Nanobody substitutions against a ribosomal subunit interface protein

The target was a ribosomal subunit interface protein from unclassified Oleiphilus, or possibly one domain of it.

Target sequence: MLYLNVNEKVLAYWERTIDLYYNIHLGSLVDDIESVNLFIDKQTSVQDTVYRCELDVIPANGQKISIALELENCGAAIEQIFAKARRSMLRRIRGINEPKTVAQTG

Starting nanobody, numbered sequentially: EVQLAESGGGLVEPGGSLRLSCAASGRAFEDAAYGWGRQAPGKQRELVATISYRGYTYYVDSVKGRFTISRDNAKNTVYLQMNSLKPEDTAVYYCNARYLDSGGKEKESWGQGTQVTVSS

Modelled complex:
Amino acid sequence: MLYLNVNEKVLAYWERTIDLYYNIHLGSLVDDIESVNLFIDKQTSVQDTVYRCELDVIPANGQKISIALELENCGAAIEQIFAKARRSMLRRIRGINEPKTVAQTG
Amino acid sequence: EVQLAESGGGLVEPGGSLRLSCAASGRAFEDAAYGWGRQAPGKQRELVATISYRGYTYYVDSVKGRFTISRDNAKNTVYLQMNSLKPEDTAVYYCNARYLDSGGKEKESWGQGTQVTVSS
């Protein structure tokens, strides 16, 4: 389940893009994920606009994964944060499901 | 690139109702967020109701419970149902679209506006 903590002014432009990249990167992992929380803050100054993105992924099993990044391009920030989330989830799943080759019982 | 055409404005007594319509064209209707803004004489234009790509709605406090925004993707049309109208609602009402252009840049389009007058 994807939850958005994104100001309406940002969401109006970027909601479709968020939905697209969520499905692209995490759609195949929905059974392994309990919830996803996305935060986006648009930080505007006289000289620069920057998008700070924070993503919390709560796996069905295991501890929360938290990712943060900051980019001038909102589309790139959204794609990259979900791509990082996918890689982190895949590492978590592989680590949980792979038996150890060292003699460890139980 | 989004073109917006409003209709449905008019003169109505306090407590009455109006339904505004906005026909959108120029790009895929479902890709944008839509809204209704209004501009009263001597005031800045303000968005009062919005509806997102997935249908999430937002209203300013002064119209909550009285106004309802909706979208019909099959007809490329956005509506504003205005009930319990007050003289303070008198304004030119503008349809609004917010979207990304082909280069990924934030764009905002406004229609020409339709007059709503609430007077006894």

All structures and effects on binding came from a model's predictions, not from measurements.

Design 1 changed the starting nanobody's Glu30 to Ser, Arg54 to Ser, Arg98 to Phe and Gly103 to Arg. Only the arginines had steady contacts: Arg54 (CDR2) with target Glu15 and Asp19, and Arg98 (CDR3) with target Glu8, Ala12 and Tyr13. Predicted binding was sharply reduced. No reliable pose emerged, perhaps because the salt bridges to Asp19 and Glu8 were removed together.

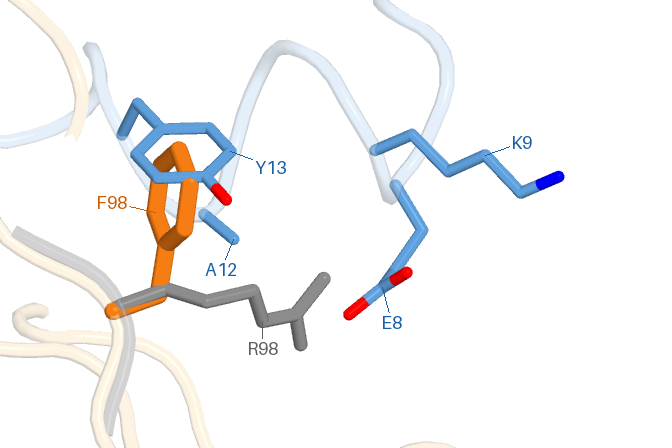
Arg98 to Phe on the parent's pose near target Glu8 and Tyr13, with old side chains gray, new ones orange and target residues blue. Only one of the repeated predictions is pictured each time, with dashes for its possible hydrogen bonds; only those that persist from model to model count as bonds in the text.

Design 2 substituted Tyr53 to Arg, Arg54 to Asn, Arg98 to Asn and Tyr99 to Trp. Tyr53 had rested against target Glu15 and Arg16, while Tyr99 only grazed target Tyr13. It ranked far worse and could not be placed reliably. Besides losing both salt bridges, it may have suffered repulsion from Arg16.

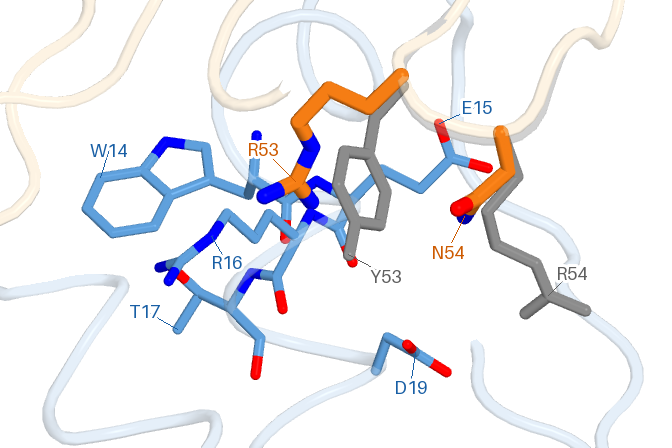
Tyr53 to Arg and Arg54 to Asn, overlaid near target Glu15, Arg16 and Asp19.

Design 3 combined Arg54 to Ser and Arg98 to Ile with Glu108 to Asp, at the fringe of target Tyr13. It was predicted to bind much worse. Its pose was uncertain, possibly because this parent relied on the arginines' charge pairing.

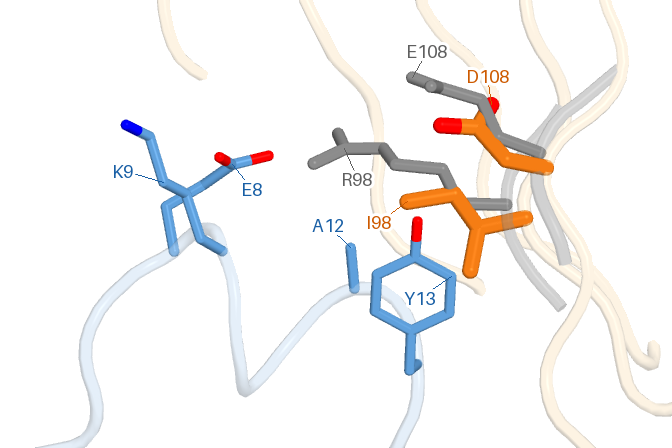
Arg98 to Ile and Glu108 to Asp, overlaid near target Glu8, Lys9 and Tyr13.

Design 4 changed the noncontacting Ala28 to Ser, along with Arg54 to Thr and Arg98 to Glu. The predicted effect was strongly negative, with no settled pose. An acid facing target Glu8 would probably replace attraction with repulsion.

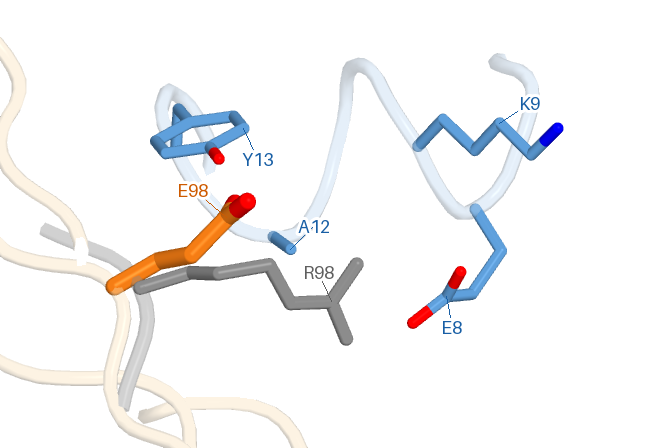
Arg98 to Glu, overlaid near target Glu8 and Tyr13.

Design 5 paired Arg98 to Ile with Lys107 to Leu, where the lysine had only brushed target Tyr13. By the model, it was far less likely to bind, and no dependable complex formed. Since Arg54 remained, losing the bridge to target Glu8 may have been enough in this parent, although Leu107 could have contributed.

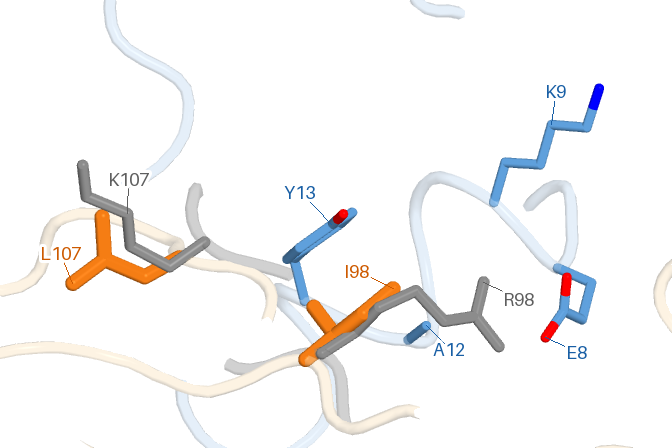
Arg98 to Ile and Lys107 to Leu, overlaid near target Glu8 and Tyr13.

Design 6 carried Arg54 to Asn, Tyr58 to Asn, Arg98 to Tyr and Lys107 to Phe. Tyr58 had lain at the edge of target Glu8. It ranked far worse, without a trustworthy pose. The new aromatic rings apparently did not compensate for the missing charges.

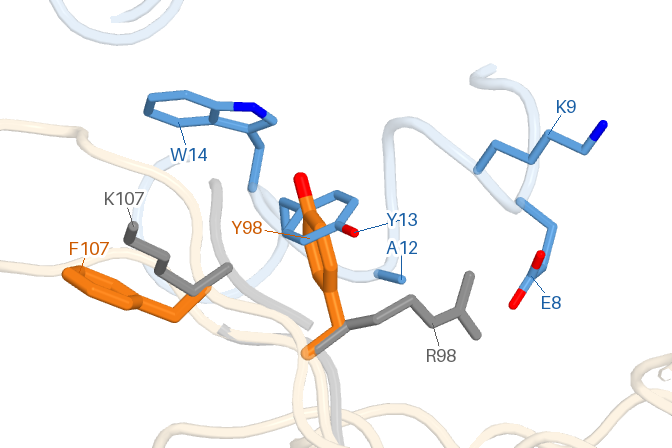
Arg98 to Tyr and Lys107 to Phe, overlaid near target Glu8, Tyr13 and Trp14.

Design 7 changed Asp31 to Asn, Arg98 to Ser and Leu100 to Phe. Asp31 (CDR1) had formed a salt bridge with target Arg16, and Leu100 (CDR3) had packed against target Tyr13 and Trp14. Predicted binding fell steeply. The pose was unresolved, so lost charge pairs could not be distinguished from possible crowding by Phe100.

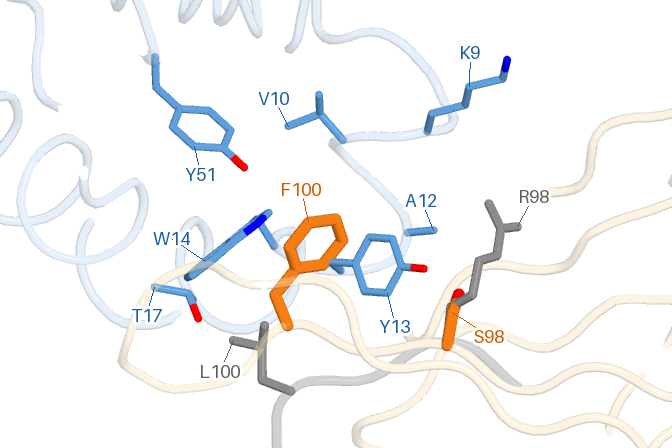
Leu100 to Phe and Arg98 to Ser, overlaid near target Tyr13 and Trp14.

Design 8 changed Ala32 to Asp and Tyr56 to Arg, both at positions without steady contacts, plus Arg98 to His and Glu106 to Gln. Glu106 (CDR3) had packed against target Tyr13 and Trp14, hydrogen-bonded to Trp14 and Tyr51, and paired with Lys42. It was predicted to bind much worse. In a shifted pose, Arg56 reached target Leu11 and Glu15, His98 retained only Tyr13, and Gln106 touched Trp14 and Thr17. Losing the links to target Glu8, Lys42 and Tyr51 probably outweighed the new salt bridge to Glu15.

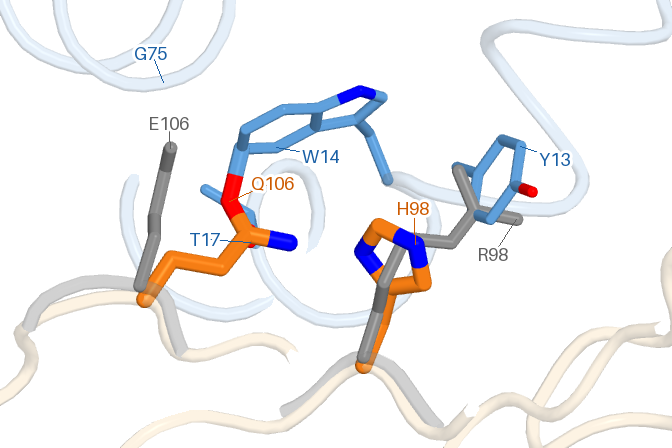
Glu106 to Gln and Arg98 to His near target Tyr13, Trp14 and Thr17, with the parent overlaid on the new pose.

Design 9 substituted Asp31 to Gly, Tyr53 to Ala, Arg54 to Gln and Leu100 to Phe, at positions that had covered target Tyr13 through Arg16, and Asp19. The predicted effect was strongly negative. No stable placement was found despite an intact Arg98, suggesting that the other contacts mattered collectively.

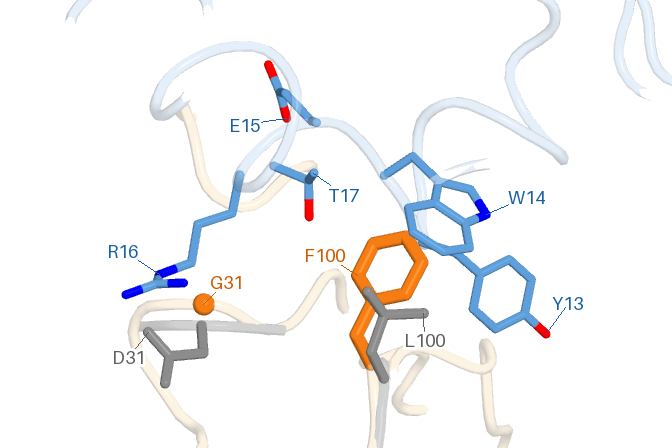
Leu100 to Phe and Asp31 to Gly, overlaid near target Tyr13, Trp14 and Arg16.

Design 10 changed Tyr58 to Ile, Arg98 to Leu, Tyr99 to Phe and Glu106 to Ile, including the partners of target Glu8 and Lys42. It ranked far worse and lacked a credible pose. Nonpolar side chains could not have reproduced those salt bridges or Glu106's hydrogen bonds.

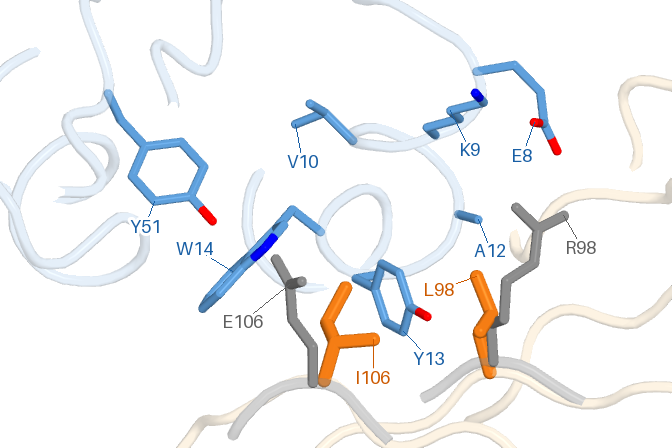
Glu106 to Ile and Arg98 to Leu, overlaid near target Glu8, Trp14 and Tyr51.

Design 11 altered the acids paired with target Arg16 and Lys42, Asp31 to Thr and Glu106 to Phe. Predicted binding was greatly reduced, and the pose was indeterminate. One or both carboxylates probably helped anchor the nanobody.

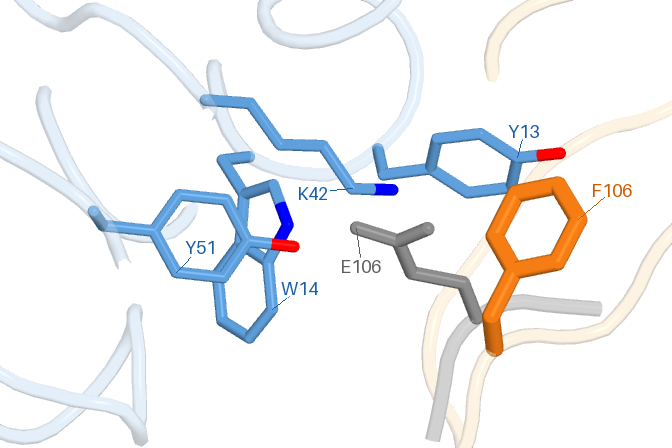
Glu106 to Phe, overlaid near target Trp14, Lys42 and Tyr51.

Design 12 changed Tyr53 to Asp, beside target Glu15 and Arg16, and Arg98 to Asn, beside target Glu8. The model judged it far less likely to bind and gave no firm pose. Asp53 may have been repelled by Glu15, compounding the loss of packing and a salt bridge.

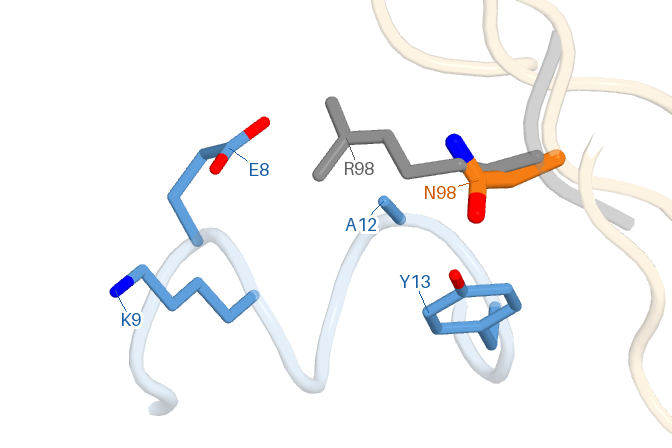
Arg98 to Asn, overlaid near target Glu8 and Tyr13.

Design 13, still based on the starting nanobody, combined Ala28 to Thr, Ser52 to Thr, Tyr56 to Arg and Glu108 to Asp. Ser52 had hydrogen-bonded to target Glu15, Glu108 had skimmed target Tyr13, and the others had no steady contact. Predicted binding was improved, and this became the parent. Thr52 kept the hydrogen bond, Arg56 added a salt bridge to Glu15, and Asp108 hydrogen-bonded to Tyr13, while Thr28 stayed clear. The gain probably came from adding polar contacts while preserving the existing ones.

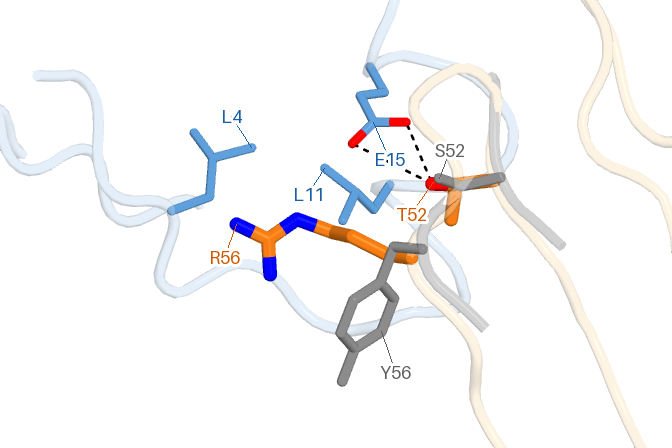
Tyr56 to Arg and Ser52 to Thr near target Leu11 and Glu15.

Design 14 changed the noncontacting Gly55 to Ser, Tyr58 to Phe against target Glu8, and Arg98 to Ile, again replacing Glu8's salt-bridge partner. It was predicted to bind better and was carried forward. Ser55 made no steady contact, Phe58 stayed against Glu8, and Ile98 packed on target Ala12 and Tyr13. Binder Thr50 lost Glu8, but Asp108 gained a salt bridge to target Lys9. Ile98 had also appeared in designs 3 and 5, so its acceptance seemed to depend on context, perhaps on the extra anchoring from Arg56.

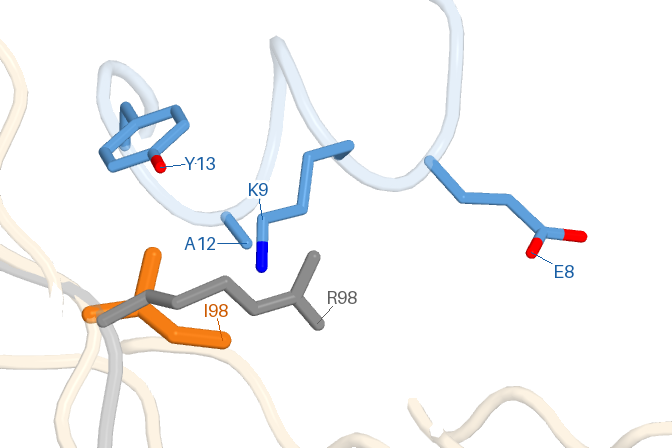
Arg98 to Ile near target Glu8, Lys9, Ala12 and Tyr13.

Design 15 changed the noncontacting Ala32 to Asp, and Arg54, which had bridged to target Asp19, to Ser. It ranked better and became the parent. Asp32 remained out of contact, while Ser54 kept a backbone hydrogen bond to target Glu15 and added one through its side chain. Binder Tyr53 traded its backbone bond with Glu15 for a hydrogen bond to Asp19, and framework Leu47 met target Lys9. With Arg56 supplying positive charge, a small donor may have sufficed at position 54, although neither substitution was tested alone.

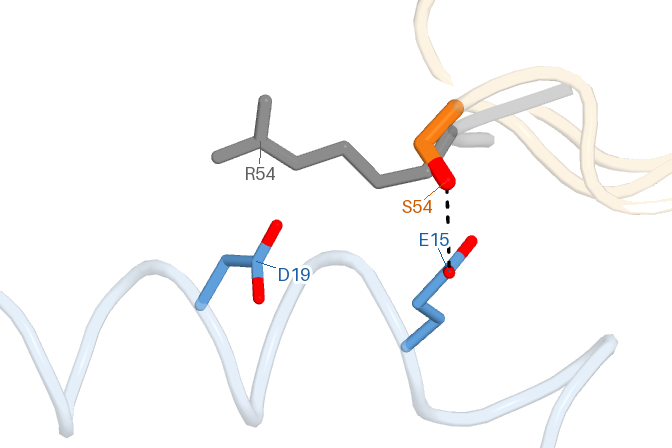
Arg54 to Ser near target Glu15 and Asp19.

Design 16 carried Asp31 to Glu, Ser54 to Arg, Tyr99 to Leu and Leu100 to Asp. These positions had respectively paired with target Arg16, bonded to Glu15, grazed Tyr13, and packed against Tyr13 and Trp14. The predicted effect was strongly negative. Glu31 kept its salt bridge, Leu99 stayed peripheral, and Arg54 regained Asp19 as Tyr53 lost it. Asp100 retained Trp14 and bonded to target Thr17 but left Tyr13. Placing a charge against this aromatic patch was a plausible cost.

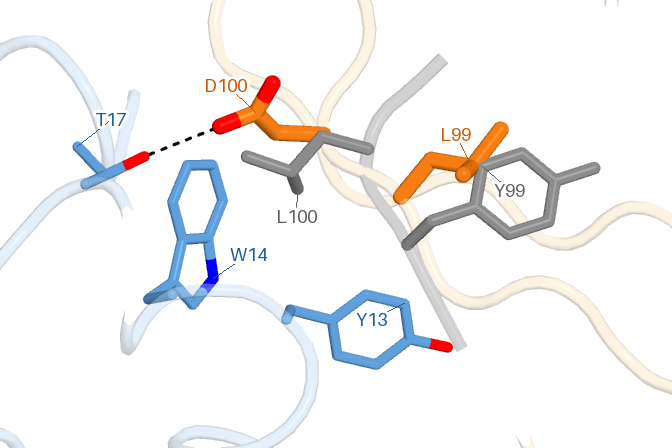
Leu100 to Asp and Tyr99 to Leu near target Tyr13, Trp14 and Thr17.

Design 17 changed the noncontacting Ser55 to Gly, Ile98 to Phe and Asp108 to Glu. Ile98 had packed against target Lys9, Ala12 and Tyr13, and Asp108 had engaged Lys9 and Tyr13. It was predicted to bind worse. Phe98 touched the same residues, while Glu108 kept Lys9 but lost Tyr13, and binder Thr52 and Tyr53 no longer packed on target Glu15. The larger side chains may have loosened the fit.

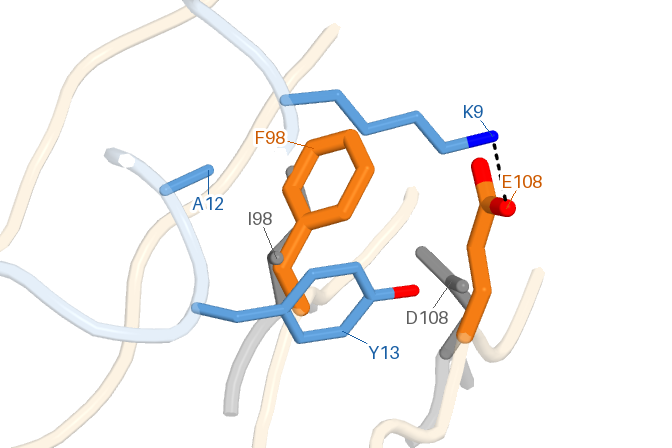
Ile98 to Phe and Asp108 to Glu near target Lys9, Ala12 and Tyr13.

Design 15 was the best overall, ranking far better than the start with a confidently predicted interface. It retained all the substitutions from designs 13, 14 and 15.

Final sequence: EVQLAESGGGLVEPGGSLRLSCAASGRTFEDDAYGWGRQAPGKQRELVATITYSSRTFYVDSVKGRFTISRDNAKNTVYLQMNSLKPEDTAVYYCNAIYLDSGGKEKDSWGQGTQVTVSS

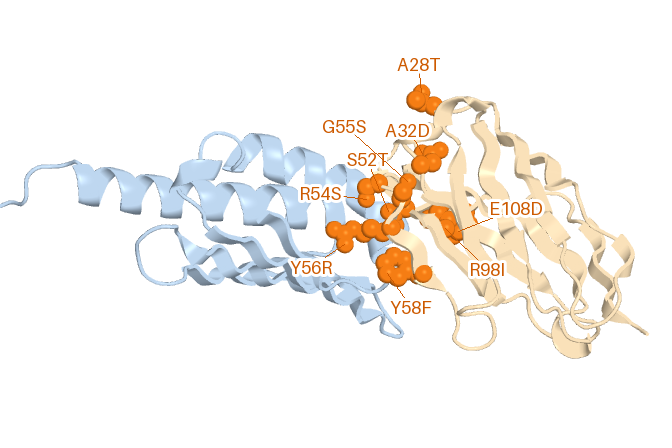
The final complex, with the target pale blue, the binder pale orange and side chains that differ from the start as orange spheres.

The predictions favored a binder matched to the target's helical face from Glu8 to Asp19. In CDR2, this meant hydroxyl donors at 52 and 54 and Arg56 around target Glu15, Tyr53 reaching target Arg16 and Asp19, and an aromatic ring at 58 near target Glu8 and Leu11. Binder Asp31, Glu106 and Asp108 supplied acids for target Arg16, Lys42 and Lys9, with the last two also hydrogen-bonding to the target's aromatic residues. Aliphatic Ile98 and Leu100 covered target Ala12, Tyr13 and Trp14.

The predictions disfavored designs that removed the acid at 31 or 106, replaced Tyr53, or put a charge or ring at 100. Arg54 and Arg98 were given up favorably only after other polar contacts had been added. Because substitutions always came in groups, these preferences applied to combinations and remained inferences for any single position.